# Substitutions in a minibinder against an actinomycete peptidyl-prolyl cis-trans isomerase

Target sequence: MQTRARLVAAALVSLSVLATSACGDSGDDKASDTSSASPSDDAPAAAGEECTVDDIEVEGEFGAKPTITVPDDCTAPTTLLSKDLVTGTGPEAKAGDTVETNYHLVTWSNKQVLDSSFDRGQTFPLENLGSAPVIDGWNQGLIGVQKGTRRLLVVPPDLGYGQGGNGVAPNETLVFVVDAVSIS

Starting binder, 69 residues: QESFAGLMKLEHNGKTYFVQFVREDEGDSYYYSYEVYDANGEEVYDLDEEAVEKIEDFKRRHYDRYEEQ

This is the structural model for those sequences.
């Protein structure tokens, strides 16, 4: 029995509309062309420094869907960053453990929610922490959570989805808030 | 209506795949389908049966749970 669901969105058809607008010419300087100017992006460099975990704002209590605000005045971090927003109690999760989670995910580039277990109304069990079949940022970043921990994780593309696919841009930095509901 | 759901990274026969689950509405119910991408972001359509079973098992364990239990 094989059921391969394949989503094929066929989008038709660009139509070029030539709009001509007559503009009055301002005086042009007569200059000999010195060769083609290269198109350069002179957009100001984004702030040259990478953001830290403290530049990301998170609202909401453990157990509630958070609001994550991704800054636009520093660059996406290139390493795995973590910060406990709420401290848990009891034993710390270690490799091989199961962590029952809720999570909320925002992508850095467009600052929009990509995924949220809170919207599905069910937890996400992360089995075999450290070696689970999930992105590396989770296997590495959730070591040490306790029951009741709310952890902010900033996952660089190398520990996330790499080159992406299906709505995830290549080299996307991922911003997670993860609640550790229970550890077993 | 479709929504992204999933974090699955599958290592299979020395290759890395990213599996993205998509919620499909079907009348009064829904189910999850999936799309698979390789490390280059190219969609993959020809996984062997063992890989497909790993993906289906992951889907059953993570997306087919009931809260009342």
């Amino acid at each position: 029995m094989q059921t391969r669901a394949r989503l094929v969105a066929a989008a038709l058809v660009s139509l070029s509309v030539l709009a001509t607008s007559a503009c009055g010419d301002s005086g042009d300087d007569k200059a000999s062309d010195t060769s083609s100017a290269s198109p350069s992006d002179d957009a100001p460099a984004a702030a040259g420094e990478e953001c830290t975990v403290d530049d990301i704002e998170v609202e909401g209590e453990f157990g509630a869907k958070p609001t994550i605000t991704v800054p636009d005045d520093c660059t996406a971090p290139t390493t795995l960053l973590s910060k406990d927003l709420v401290t848990g109690t009891g034993p710390e999760a270690k490799a091989g453990d199961t962590v029952e989670t809720n999570y909320h995910l925002v992508t850095w580039s467009n600052k929009q929610v990509l995924d949220s277990s809170f919207d599905r109304g069910q937890t996400f069990p992360l089995e075999n922490l450290g070696s689970a079949p999930v992105i590396d940022g989770w296997n590495q970043g959730l070591i040490g959570v306790q029951k009741g921990t709310r952890r902010l994780l900033v996952v660089p593309p190398d520990l996330g989805y790499g080159q992406g696919g299906n709505g995830v841009a290549p080299n996307e930095t991922l911003v997670f808030v993860v609640d550790a509901v229970s550890i077993s | 209506q479709e929504s992204f759901a999933g974090l699955m990274k599958l290592e299979h026969n020395g290759k890395t795949y990213f599996v993205q689950f998509v919620r499909e509405d079907e009348g009064d119910s829904y189910y999850y389908s999936y799309e698979v991408y390789d490390a280059n972001g190219e969609e993959v359509y020809d996984l062997d049966e063992e890989a497909v079973e790993k993906i289906e098992d992951f889907k059953r364990r993570h997306y087919d749970r009931y809260e009342e239990q």

The site on the isomerase includes strand residues Y103, L114, D115, F124 and P125, a loop at P133–I135, and a glycine-rich loop at Q163–V168 beside Y161. E100, R120, E127 and D136 add charges. The binder meets this surface with three strands and a helix. Residues numbered 100 and above belong to the target, and lower numbers to the binder.

All structures and binding effects described here are computed, not measured. Each step modifies the incumbent, the best design so far, and is compared with it.

## The binder's strands

In step 1, Q to F at position 20 makes predicted binding stronger. On strand 2, Q20 only grazes target Y161, G165, N166 and V168. The phenylalanine lies against Y161, G164, G165 and V168, and binder F18 gains contact with I135. Glycines leave their backbone exposed, so a flat, nonpolar ring probably covers this patch better than a flexible amide does. The variant becomes the incumbent.

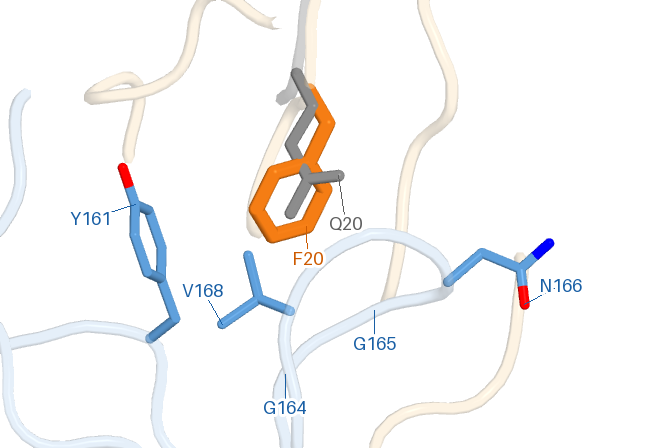
Q to F at position 20 beside Y161, G164, G165, N166 and V168, with the old side chain gray, the new one orange and target residues blue. In every panel, a dashed line is a polar contact in that particular model; some don't hold up in repeat predictions, and the text doesn't count them.

Step 2 combines K to V at position 9 with F to L at position 18, and predicted binding is far weaker. In the incumbent, K9 on strand 1 makes a backbone hydrogen bond with target P133, lies along V134–D136 and forms a salt bridge with D136. F18 on strand 2 touches I135 and Y161. The variant cannot be placed reliably on the target, so its contacts are unknown. Loss of the charge, the ring or both may be responsible, and neither substitution is kept.

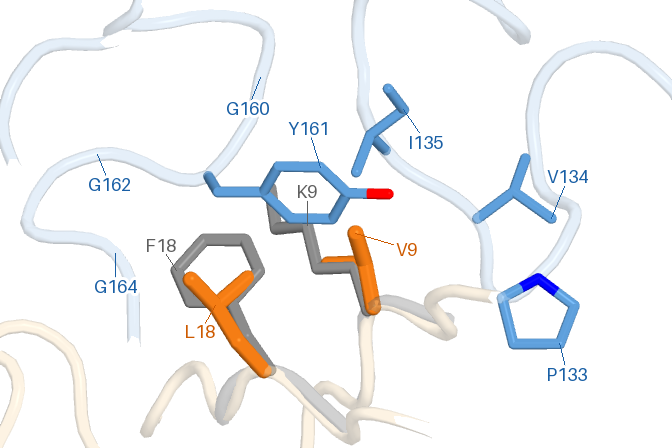
K to V at position 9 and F to L at position 18, laid onto the earlier design's pose near target P133–I135 and Y161.

Step 3, E to R at position 2, leaves predicted binding about the same. The binder settles differently, but neither side chain at this strand 1 position holds a contact with the target, which may be why reversing the charge matters so little. The incumbent stays.

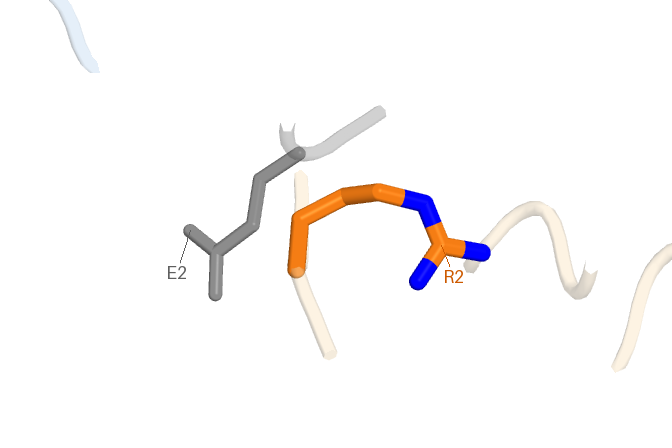
E to R at position 2, with the old binder laid onto the new pose and no target residue close enough to draw.

S to T at position 33, in step 4, is predicted to be harmless but no help. Neither residue engages the target from this part of strand 3, so the added methyl group has no evident partner. It is not adopted.

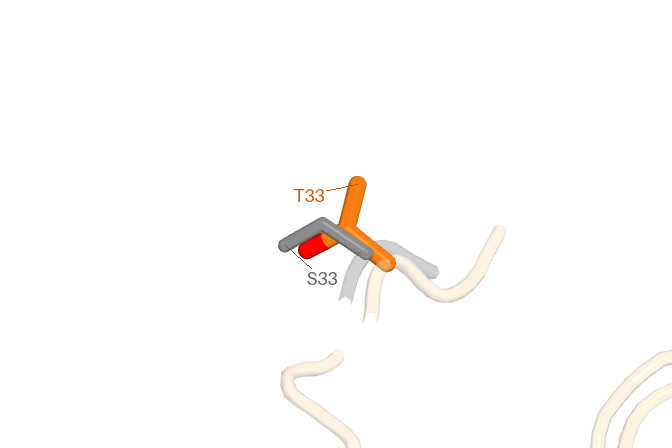
S to T at position 33, with no target residue near enough to show.

## Along the glycine-rich loop

Step 5 pairs G to P at position 41 with R to V at position 65, and is predicted to impair binding. In a binder loop, proline fits against target Q163 and G164, which glycine only brushes. In the helix, valine nearly loses the contact R65 makes with Q122. The binder also moves: F18 leaves I135, F20 leaves V168, and Y37 loses its hydrogen bond to the N166 backbone. These losses may outweigh the local gain, but they cannot be assigned to either substitution. Both are dropped.

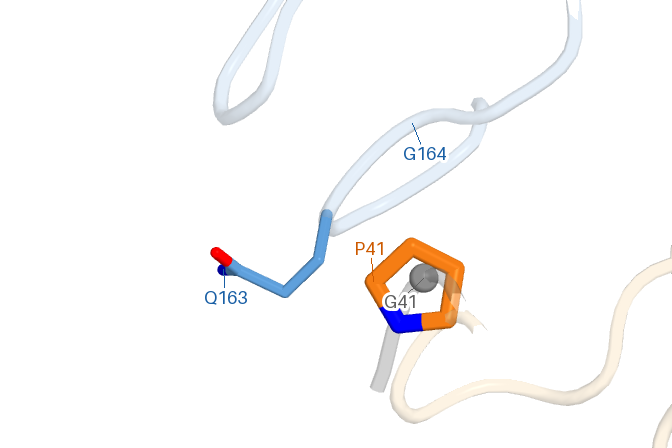
G to P at position 41 beside target Q163 and G164.

In step 6, Y to R at position 37 is about level with the incumbent by the score. From strand 3, Y37 rests against target G165 and N166 and hydrogen-bonds to the N166 backbone. Arginine retains only the G165 contact, and F18 loses I135. The tyrosine's hydrogen bond therefore appears dispensable, although with no gain Y37 is retained.

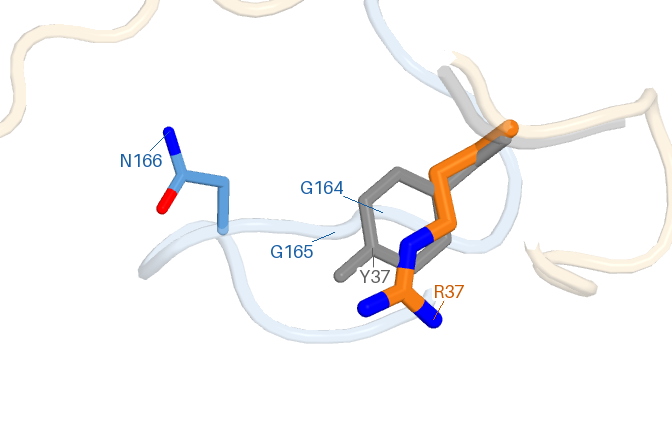
Y to R at position 37 near target G164, G165 and N166.

With Y to Q at position 37, step 7 gives weaker predicted binding. Like arginine, glutamine touches only G165, and F18 again loses I135. Here, however, the binder also shifts and F20 separates from V168. The shorter side chain may support the arrangement along this loop less well. The incumbent is unchanged.

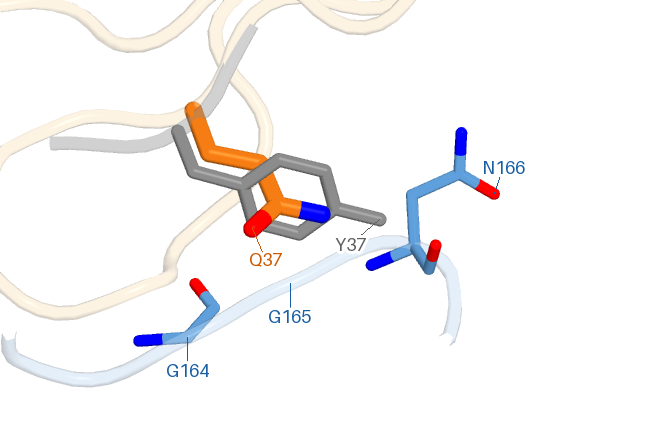
Y to Q at position 37 near target G164, G165 and N166.

## Across the sheet and helix

Step 8 introduces L to A at position 7 and V to W at position 22, which together are predicted to improve binding. L7 on strand 1 sits among target Y103, F124, I135, W138 and F176, with backbone hydrogen bonds to I135 and Y161. Alanine gives these up and simply touches Y161. On strand 2, tryptophan reaches G167, whereas V22 has no lasting contact.

The binder repositions, gaining contacts from F4 to D115, M8 to P133 and Y32 to R120. It loses those from F18 to I135 and F58 to V134, and K9 no longer lies against D136, though their salt bridge remains. The smaller residue may let the sheet reseat while the large ring covers more of the glycine-rich loop, but neither effect is isolated. Both substitutions pass into the new incumbent.

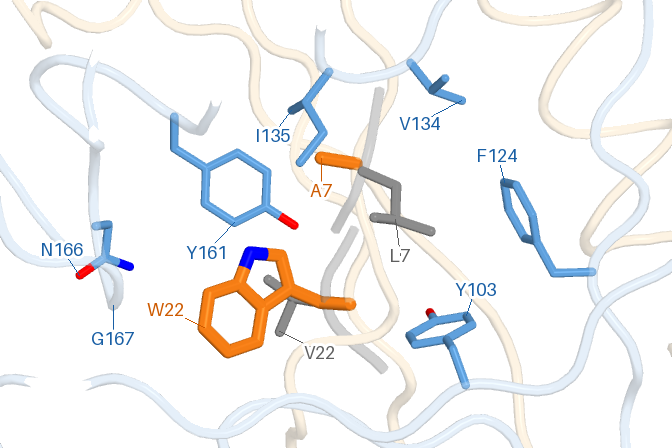
L to A at position 7 and V to W at position 22, with target Y103, F124, V134, I135, Y161, N166 and G167.

Predicted binding is essentially unchanged by step 9, D to E at position 25. The substitution lengthens an acidic side chain on strand 2 without bringing it into stable contact with the target. D25 stays.

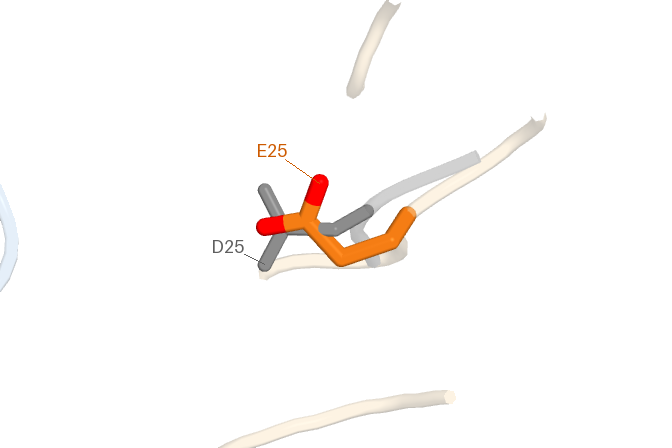
D to E at position 25, with no target residue close enough to appear.

Step 10, Y to F at position 37 with R to L at position 65, is predicted to be neutral. Phenylalanine preserves the contacts with target G165 and N166 but lacks the hydroxyl for the hydrogen bond. Leucine forfeits both the salt bridge from R65 to E100 and its hydrogen bond to the T123 backbone. These polar interactions seem to add little on balance, perhaps because water competes for them. The pair is not carried forward.

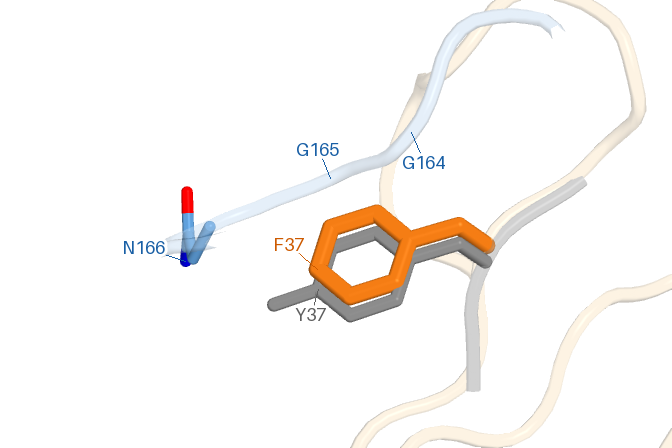
Y to F at position 37 alongside target G164, G165 and N166.

Y to G at position 37, in step 11, is inferior by the score. Glycine makes only glancing contact with target N166, and W22 loses G167. New contacts from binder F20 and E35 to N166 evidently do not compensate, and Y37 remains. The variants at this position suggest that size matters more than the hydrogen bond, since arginine and phenylalanine are tolerated while glutamine and glycine are not.

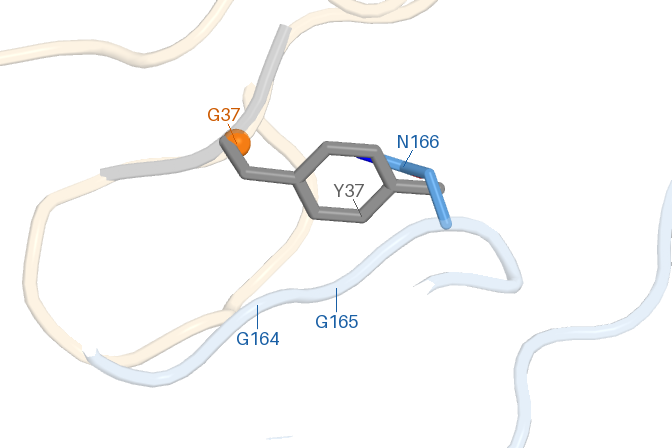
Y to G at position 37 alongside target G164, G165 and N166.

## The contact face of strands 1 and 2

In step 12, F to Y at position 4 with G to V at position 6 is predicted to be very harmful. F4 lies among target L114, D115, Y161 and V168, and the G6 backbone hydrogen-bonds to D115. Tyrosine keeps only L114 from that group, moving to G167 and to N166, with which it forms hydrogen bonds. Valine retains the D115 bond, adds a backbone bond to Y103, and touches Y103 and F124.

Meanwhile the binder is displaced, parting W22 from G167 and Y32 from R120. The hydroxyl or the branched side chain may fit the incumbent's arrangement poorly, and the added hydrogen bonds do not make up the difference. Both substitutions are discarded.

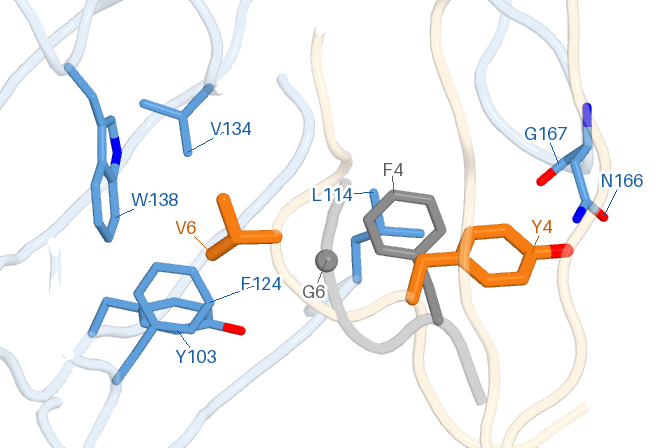
F to Y at position 4 and G to V at position 6, with the old binder laid onto the new pose, near target Y103, L114, F124, N166 and G167.

Step 13 changes F to M at position 4, with little effect on predicted binding. Methionine reaches the same target residues, L114, D115, Y161 and V168, although F20 loses G165. A large nonpolar side chain appears sufficient here even without a ring. The incumbent keeps F4.

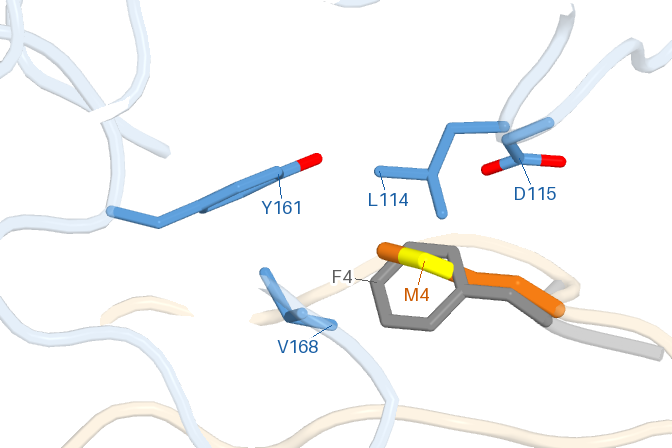
F to M at position 4 among target L114, D115, Y161 and V168.

K to H at position 9 and F to V at position 58 make step 14 far inferior by the score. Histidine replaces the salt bridge to target D136 with a hydrogen bond, and the backbone pairing moves from P133 to V134. It also reaches L159 and the G160 backbone. In the helix, valine keeps P133 but loses the contact F58 makes with F124.

Elsewhere, M8, F18 and W22 gain contacts, while G6 loses D115, F20 loses G165 and Y32 loses R120. As in step 2, a large predicted loss accompanies replacement of K9, which suggests that its positive charge matters. Both steps also remove a phenylalanine, however, so the cause is uncertain. The variant is set aside.

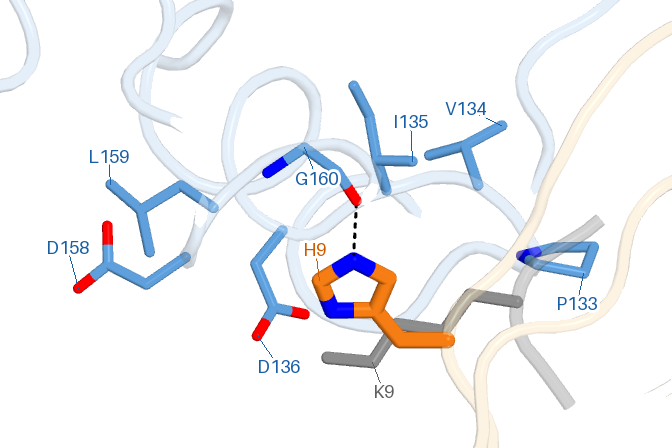
K to H at position 9 near target P133–D136 and D158–G160.

Step 15 makes F to L at position 20 and R to D at position 23, and predicted binding is much weaker. Leucine keeps target G165 and V168 but misses Y161 and G164. Aspartate loses the contact R23 makes with R120, forming no lasting salt bridge despite its opposite charge, and the binder changes position. The result agrees with the value of a ring at position 20 seen in step 1, though position 23 may share responsibility. Neither substitution is retained.

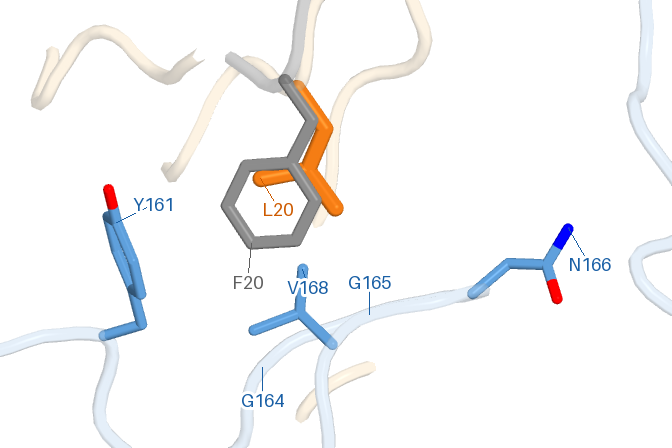
F to L at position 20 beside target Y161, G164, G165, N166 and V168.

## The helix end and strand 3

Y to T at position 66, in step 16, is predicted neither to improve nor to impair binding. Y66 has no persistent target contact, and threonine only skims Q122. This helix position appears peripheral, and the incumbent stands.

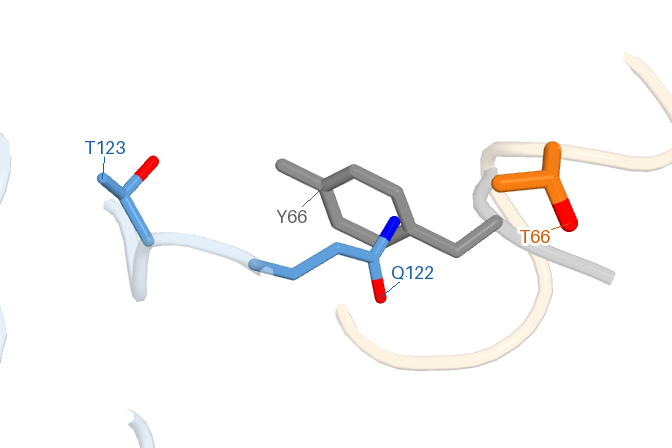
Y to T at position 66 near target Q122 and T123.

Step 17 combines E to Y at position 35 with Y to R at position 66, and predicted binding is again comparable. Tyrosine on strand 3 rests against target N166, which E35 scarcely reaches, while arginine only grazes Q122. W22 loses G167, so one loop contact may simply be traded for another. The pair is not adopted.

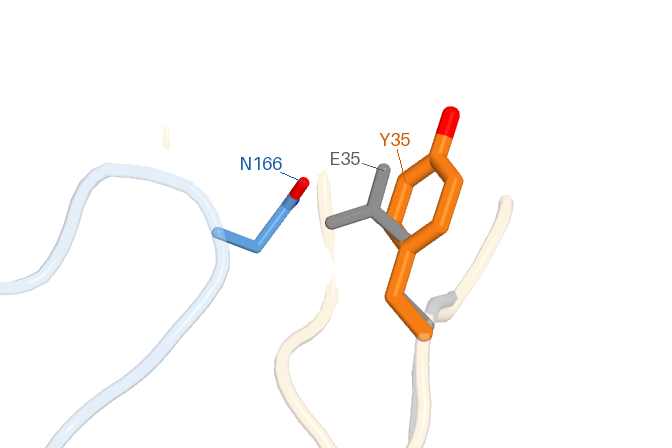
E to Y at position 35 beside target N166.

## The interface as a whole

The best design is the incumbent from step 8, carrying Q to F at position 20, L to A at position 7 and V to W at position 22. It is far superior to the starting design by the score, and its interface is predicted with confidence.

Final binder: QESFAGAMKLEHNGKTYFVFFWREDEGDSYYYSYEVYDANGEEVYDLDEEAVEKIEDFKRRHYDRYEEQ

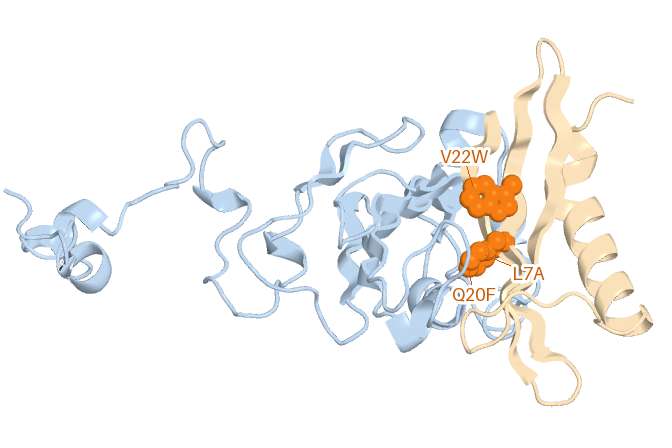
The final complex, with the target pale blue, the binder pale orange and side chains that differ from the start shown as orange spheres.

The predictions favor broad side chains over target Y161 and the glycine-rich loop. The clearest case is phenylalanine at binder position 20. Position 37 suits a large residue such as tyrosine, phenylalanine or arginine, and position 4 accepts phenylalanine or methionine against L114, D115, Y161 and V168. Tryptophan at position 22 and alanine at position 7 are favored as a pair.

The predictions also favor keeping K9 against P133–D136, F58 against F124 and P133, F18 against Y161, G6 at D115 and R23 at R120, although each is changed only alongside another substitution. H62 against F124 and P125, R61 paired with E127, and Y32 at R120 and Q122 contribute modelled contacts but are untested. The substitutions tried at positions 2, 25, 33, 35 and 66 offer no predicted gain.

The changes to avoid are glutamine or glycine at position 37, the combination of Y4 with V6 or P41 with V65, and paired substitutions that strip the ring from position 18, 20 or 58. A new local contact is no assurance of stronger predicted binding when established contacts are lost elsewhere.